# Editing a minibinder against a DUF4157 domain-containing protein

Target sequence: MPCGKKRIYFEGVRVFVWNFGMFKKGAAMAVPRIGIFVGKNGISDQDLLKHEFGHILQYKKWGARKFWFKIAFVSVKSFRKEKKSASFRHYNTWTEWSANRLAYNYFNKPNDWNFRDYPILPKSFGKMSVPKFEKCPLLFVKKWIDC

Starting binder sequence: QSSSESSDDDEEELLMAIATGKSAKEMYRALQRVLKSSSEEDRAMILKHFLDVIHEDVSDETKKELFYLIKKEIARVFGAAGSSRRRSRRRRRR

Computed backbone of the complex, before any changes:
């Protein structure tokens, strides 16, 4: 039995500090029923922890079968593709912005949510129709959030 | 993610093996791939982290088999260090 290291929790989910390999480089991984795995610098990264908690919410919402067969494999493939392609962004994959969206709603739509780094919707919306006398960034944000 | 190599995928594979309830042999092979691709300095820490996870989240039967496989590997390494070697694996990939 390992001697006691203080356990860290985020929203009741155990956080494991694995400060080696990809986690030392800033990667994280949520494993429902076990916990969230981050490197040392990820312990204090609330945006990252909320994102990974979004994957826990996916597990709770859709169940183990959908999570492992439809979400987890897509997310892993997306992460590996980002490693290989400078133009590909992992968080544009539906499983990743879906996790962000669930977390955003769970935390009561925080005013300080970083939508650029943690999008809650697909990147492409097509052209928006804007009233002829108004060009407002809030109109784009409103449609972006309401989707 | 900066600095990606195929060996970085091994950590994902290890966690996936644990999460989906793979056999002790499958978990052990995934662990070996992580250890092989890791520096000598990181090995003890990786083993400690792995044991921490399986202690609480893997069945007693699977844990016993994992411990047996790990002990067998430790015994093999110590035996090889004390005698002439046929299959020495001293390099770690990074």
């Amino acid at each position: 039995m390992p001697c006691g290291k203080k356990r860290i929790y985020f929203e009741g989910v155990r956080v494991f500090v694995w400060n080696f390999g990809m986690f030392k480089k800033g990667a994280a991984m949520a494993v429902p029923r076990i916990g969230i795995f981050v490197g040392k610098n990820g312990i204090s990264d609330q945006d990252l922890l909320k994102h990974e908690f979004g994957h826990i919410l996916q597990y709770k919402k859709w169940g183990a079968r959908k999570f492992w067969f439809k979400i987890a494999f897509v997310s892993v493939k997306s992460f590996r593709k980002e490693k290989k392609s400078a133009s590909f962004r992992h968080y544009n994959t539906w499983t990743e912005w879906s996790a962000n969206r669930l977390a955003y709603n769970y935390f009561n739509k925080p005013n300080d949510w970083n939508f650029r780094d943690y999008p809650i919707l697909p990147k492409s919306f097509g052209k928006m129709s804007v009233p002829k006398f108004e060009k407002c960034p809030l109109l784009f944000v409103k449609k972006w959030i309401d989707c | 993610q900066s600095s990606s190599e195929s060996s970085d995928d091994d950590e994902e594979e290890l966690l996936m093996a644990i999460a989906t309830g793979k056999s002790a042999k499958e978990m052990y092979r995934a662990l070996q791939r992580v250890l092989k691709s890791s520096s000598e300095e990181d090995r003890a820490m990786i083993l400690k982290h792995f044991l921490d996870v399986i202690h609480e989240d893997v069945s007693d039967e699977t844990k016993k088999e994992l411990f047996y496989l790990i002990k067998k590997e430790i015994a093999r390494v110590f035996g090889a260090a004390g005698s002439s070697r046929r299959r020495s694996r001293r390099r770690r990939r990074r």

The target is a DUF4157 domain-containing protein from a Bacteroidales bacterium, possibly just one domain of it. The site spans strands, loops and helices, mixing aromatic and aliphatic side chains with lysines and arginines.

All structures and outcomes here are computed, and none comes from an experiment. Each candidate is compared with the baseline, the best design so far. The first baseline is the 94-residue starting binder, which cannot be placed reliably on the target.

## 1. D8V and E13Q

Q: Binder D8 and E13, in helix 1, have no established contacts yet. What do D8V and E13Q do?

A: The pair is predicted to be harmful and is dropped. Placement remains uncertain, so contacts cannot explain the result.

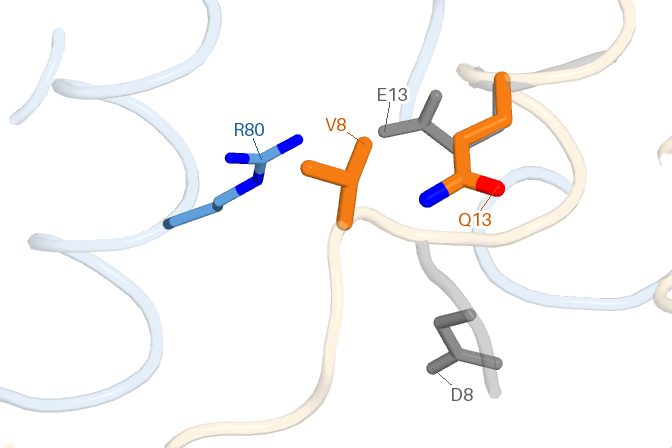
D8V and E13Q near target R80, with the old binder overlaid on the new pose; in close-ups, old side chains are gray, new ones orange and target residues blue. In every panel, a dashed line is a polar contact in that particular model; the text goes by what most predictions agree on, which may be fewer bonds.

## 2. A19F, H49V and D52Q

Q: Binder A19, in helix 1, and H49 and D52, in helix 3, also lack known partners. How do A19F, H49V and D52Q fare?

A: This candidate is expected to be a weaker binder, so the baseline stays. Again, there is no dependable binding mode to interpret.

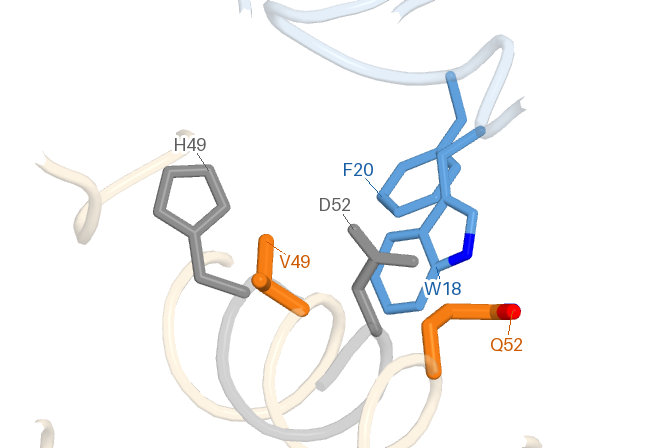
H49V and D52Q near target W18 and F20, with the old binder overlaid on the new pose.

## 3. H49S

Q: Binder H49 still has no defined contact. What does H49S do alone?

A: It is predicted to be helpful and is kept. The binder now has a credible pose, with S49 against target W18. A small side chain probably lets helix 3 approach the bulky tryptophan.

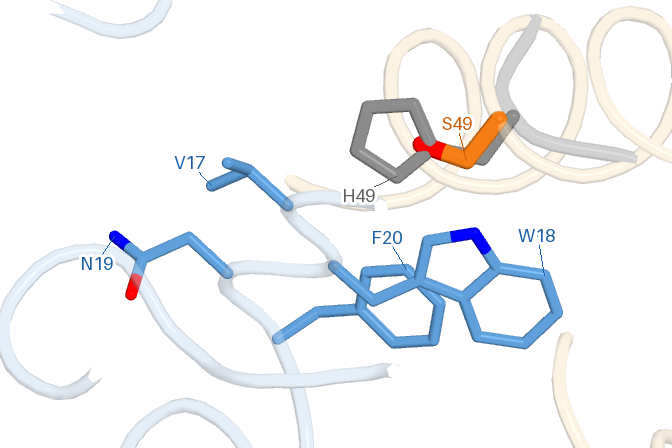
H49S with target V17, W18, N19 and F20.

## 4. S7K and D52T

Q: Binder S7, in helix 1, has no consistent partner, while D52 forms a salt bridge with target R14. What follows from S7K and D52T?

A: A weaker binder is expected, and both edits are discarded. The pose becomes uncertain. Threonine cannot form that bridge, and lysine adds positive charge near a basic site, but neither cause is isolated.

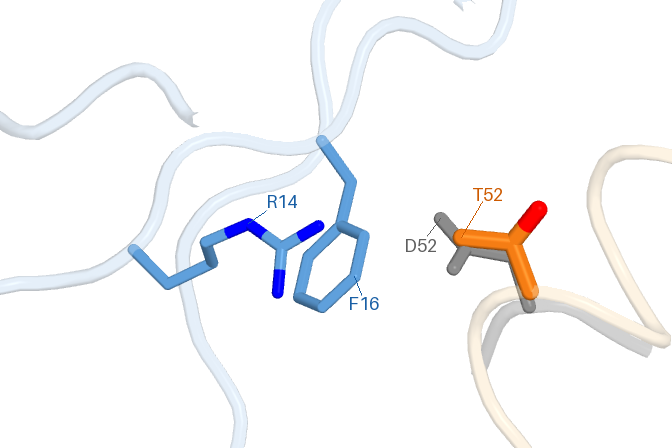
D52T with target R14 and F16.

## 5. D9E, E11Q and E13D

Q: In helix 1, binder D9 pairs with target K83 and E13 with target R80, while E11 lies against target F20, G21, M22 and F23. What about D9E, E11Q and E13D?

A: The set is predicted to be harmful and is dropped. Although each edit is conservative, no reliable placement survives, and the contacts offer no clear reason.

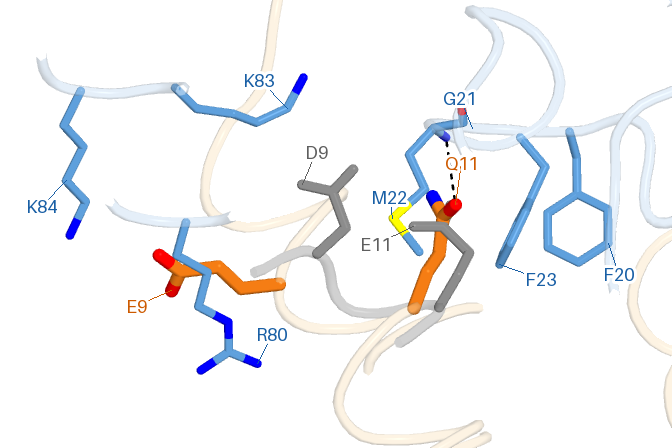
E11Q and D9E with target F20, G21, M22, F23, R80, K83 and K84.

## 6. S6Q, L14W and D52A

Q: Binder S6 has no lasting contact, L14 in helix 1 rests on target W18, and D52 pairs with target R14. How do S6Q, L14W and D52A compare?

A: This candidate is expected to be a much weaker binder, and the baseline stands. Its pose is unresolved. Tryptophan may fit poorly where leucine meets target W18, though the other edits could contribute.

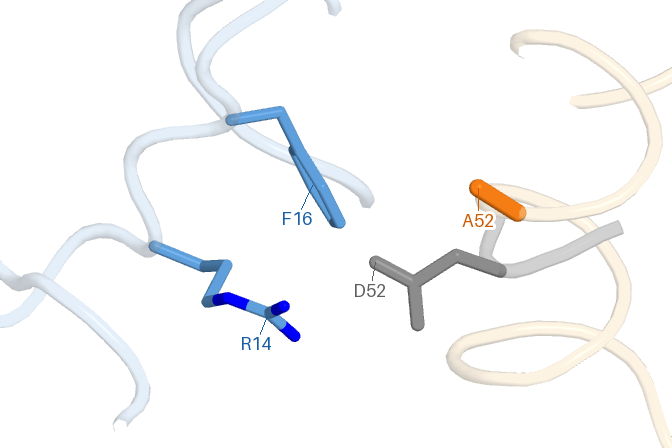
D52A with target R14 and F16.

## 7. S4E and T20F

Q: Neither S4 nor T20, in binder helix 1, touches the target consistently. What do S4E and T20F bring?

A: Together they are predicted to be helpful, and both carry forward. Binder E4 grazes target K83 and binder F20 meets target W68, although binder E12 leaves target M29 and V76. Aromatic packing and complementary charge could both contribute.

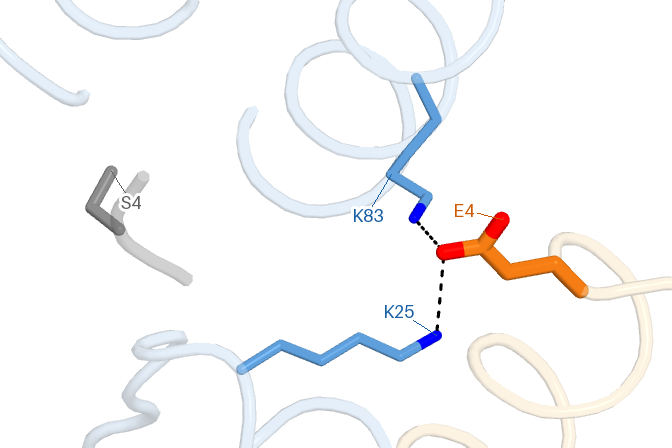
S4E near target K25 and K83, with the old binder overlaid on the new pose.

## 8. E11L, I18L and M45E

Q: Binder E11 contacts target F20 and G21 and hydrogen-bonds to the target backbone at G21 and M22. Binder I18 brushes target I34, and M45, in helix 3, touches target N19 and F20. What happens with E11L, I18L and M45E?

A: The result is expected to be a stronger binder and becomes the baseline. The pose shifts, with binder L11 nestling among target W18, F20, M22 and F23. Binder L18 still brushes target I34, and E45 retains target F20.

Binder E12 regains target M29 as M16 leaves it, E13 pairs with target R80, and A19 gains a backbone hydrogen bond to target R33. Leucine plausibly suits this greasy patch better than glutamate, but the edits share the credit.

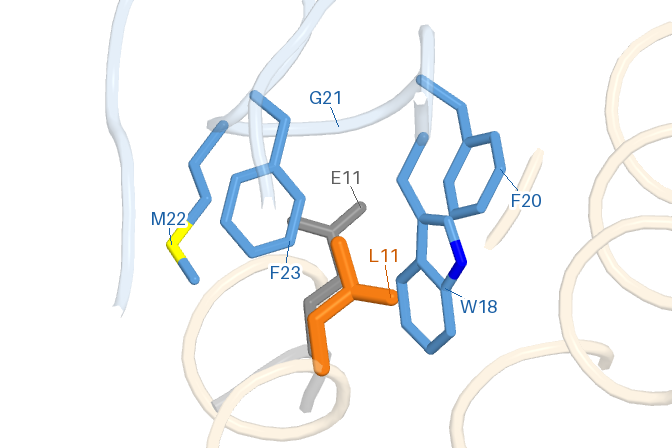
E11L with target W18, F20, G21, M22 and F23.

## 9. E13R and D57T

Q: Binder E13 forms a salt bridge with target R80, and D57, in helix 3, sits against target I34. What is the effect of E13R and D57T?

A: The pair is predicted to be helpful and is retained. Binder T57 stays on target I34, and E56 gains target F16. However, binder R13 puts like charge beside target R80, and binder A19 and D52 lose their bonds to target R33 and R14. Neutral threonine may suit the isoleucine, but the contacts explain this gain poorly.

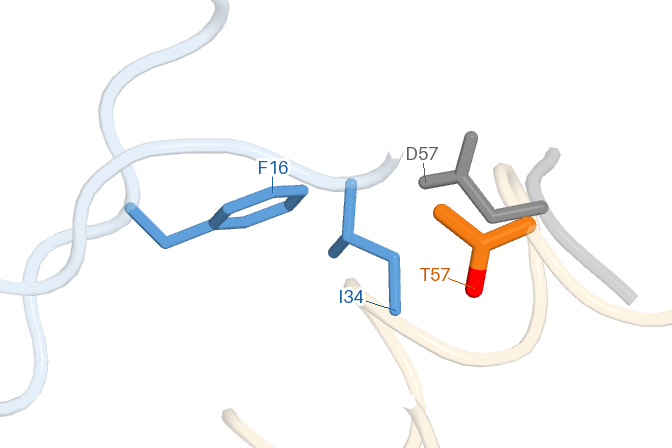
D57T with target F16 and I34.

## 10. F20Y and I46M

Q: Binder F20 leans on target W68, and binder I46, in helix 3, on target F20. How do F20Y and I46M fare?

A: A weaker binder is expected, so neither is kept. Both positions retain their partners. Binder D9 gains packing with target R80 and L15 with target V31, but L14 leaves target W18. That lost hydrophobic contact might outweigh the gains.

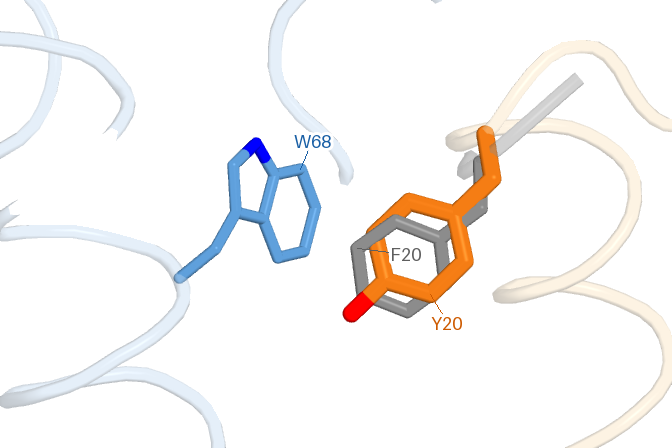
F20Y with target W68.

## 11. D8Y and L11M

Q: Binder D8 touches target M22, hydrogen-bonds to its backbone and pairs with target K83. Binder L11 contacts target W18, F20, M22 and F23. What do D8Y and L11M do?

A: They are predicted to be harmful and are dropped. Binder Y8 lies against target M22, F79 and K83 without aspartate's polar bonds. Binder M11 loses target M22, and E12 loses target M22 and M29. Binder E5 gains a bridge to target K84 and R13 moves clear of target R80, apparently too little compensation.

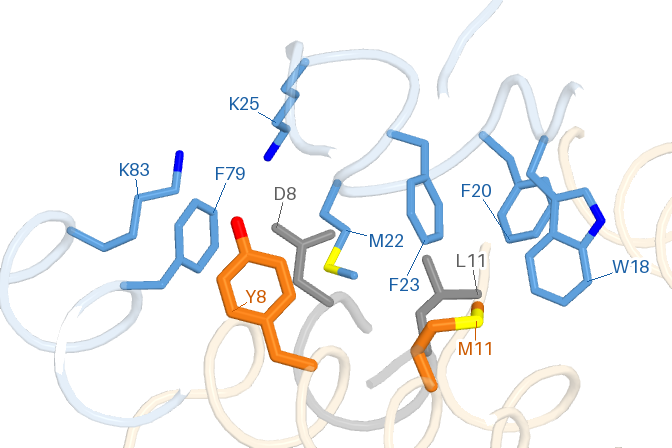
L11M and D8Y with target W18, F20, M22, F23, K25, F79 and K83.

## 12. E12F, L14K and F50V

Q: Binder E12 touches target M22 and M29 and pairs with target R80. Binder L14 rests on target W18, which binder F50, in helix 3, only skims. What about E12F, L14K and F50V?

A: The candidate is expected to be a far weaker binder and is set aside. It has no trustworthy pose. Lysine may be a poor substitute for leucine's nonpolar fit, though no single edit can be blamed.

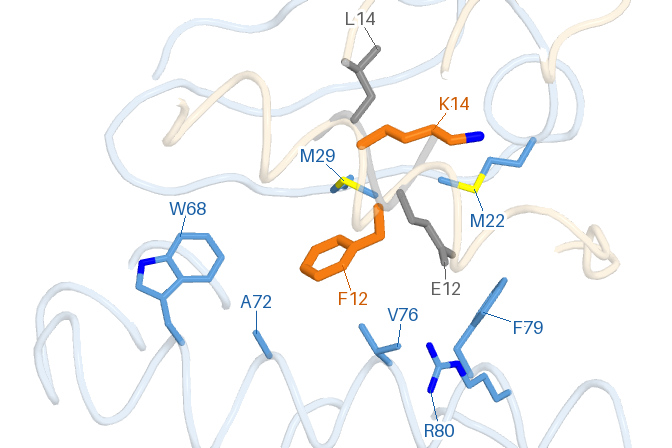
E12F and L14K with target M22, M29, W68, A72, V76, F79 and R80.

## 13. E5Q and E12Y

Q: Binder E5, in helix 1, lightly touches target K83 and K84, while E12 engages target M22, M29 and R80. What follows from E5Q and E12Y?

A: The pair is predicted to be harmless, with no clear gain, so the baseline stays. Binder Q5 grazes target R80 and K83, and Y12 contacts target M29 and V76. Binder D52 regains its bridge to target R14, and R13 is no longer close to target R80. These changes may offset the salt bridge lost at position 12.

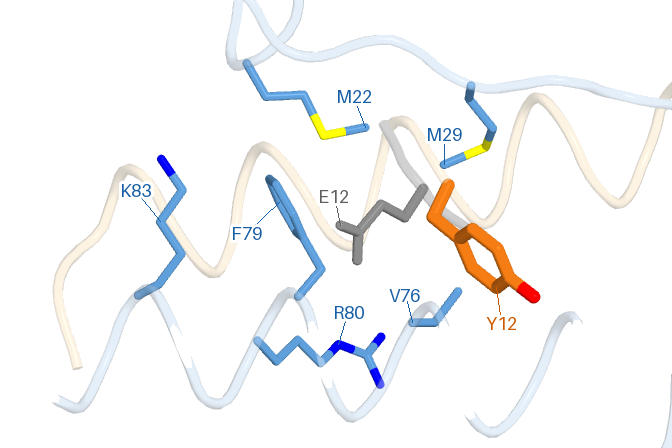
E12Y with target M22, M29, V76, F79, R80 and K83.

## 14. M16T, S49Y and T57L

Q: Binder M16, in helix 1, contacts target W68, S49 contacts target W18 and F20, and T57 contacts target I34. How do M16T, S49Y and T57L compare?

A: They are predicted to be very harmful and are discarded. The binder can no longer be placed reliably. Tyrosine may crowd position 49, as histidine seems to, although the accompanying edits could also matter.

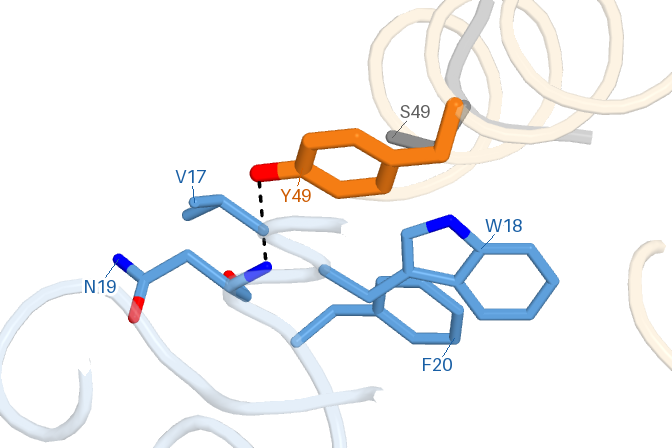
S49Y with target V17, W18, N19 and F20.

## 15. D52R, K63Q and G79V

Q: Binder D52 now only brushes target K5 and F16, while K63 and G79, in helix 4, have no regular target partners. What do D52R, K63Q and G79V do?

A: This candidate is expected to be a stronger binder, and all its edits are kept. Binder R52 hydrogen-bonds to the backbone of target K5, despite nearby positive charges on target K5 and R14. Binder L15 gains target V31, while Q63 and V79 form no persistent target contacts. Arginine's reach may help, but indirect effects from helix 4 remain possible.

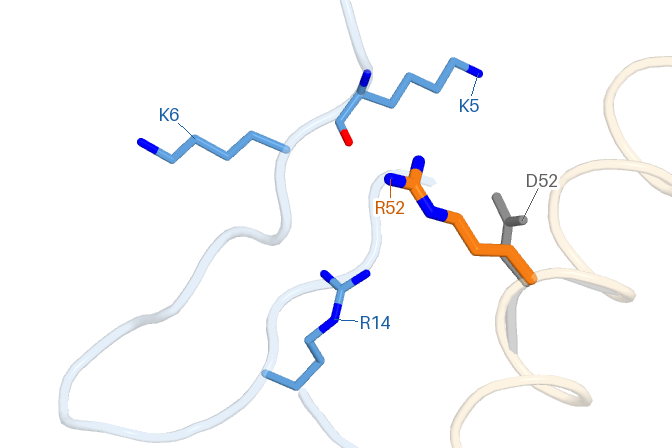
D52R with target K5, K6 and R14.

## What this target wants

Candidate 15 is the best overall and is expected to be a much stronger binder than the start, with a confidently modelled interface. It carries S4E, E11L, E13R, I18L, T20F, M45E, H49S, D52R, D57T, K63Q and G79V.

Final binder sequence: QSSEESSDDDLERLLMALAFGKSAKEMYRALQRVLKSSSEEDRAEILKSFLRVIHETVSDETQKELFYLIKKEIARVFVAAGSSRRRSRRRRRR

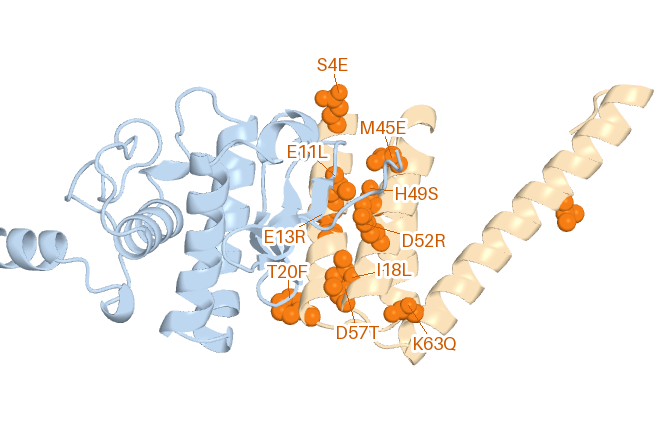
The final complex, with the target pale blue, the binder pale orange and side chains that differ from the start as orange spheres.

The predictions favor a hydrophobic center around target W18, F20 and F23, supplied by binder L11, L14 and L15, with I46 and V53 alongside. Binder M16, A19 and F20 cover target W68. At binder position 49 they favor a small serine, the only edit tested alone.

Around this center, they favor acids facing the target's basic residues. Binder E4 pairs with target K25, E5 with K84, D8 with K83, D9 with R80 and K83, E12 with R80, and E56 with R7 and R14. Charge matching is not absolute: the best design includes binder R13 and R52 beside positive charges, and position 12 appears to tolerate tyrosine.

The predictions argue against bulky rings at binder position 49, tryptophan or lysine at 14, and giving up the polar bonds of D8. These cautions rest mostly on grouped edits and remain tentative.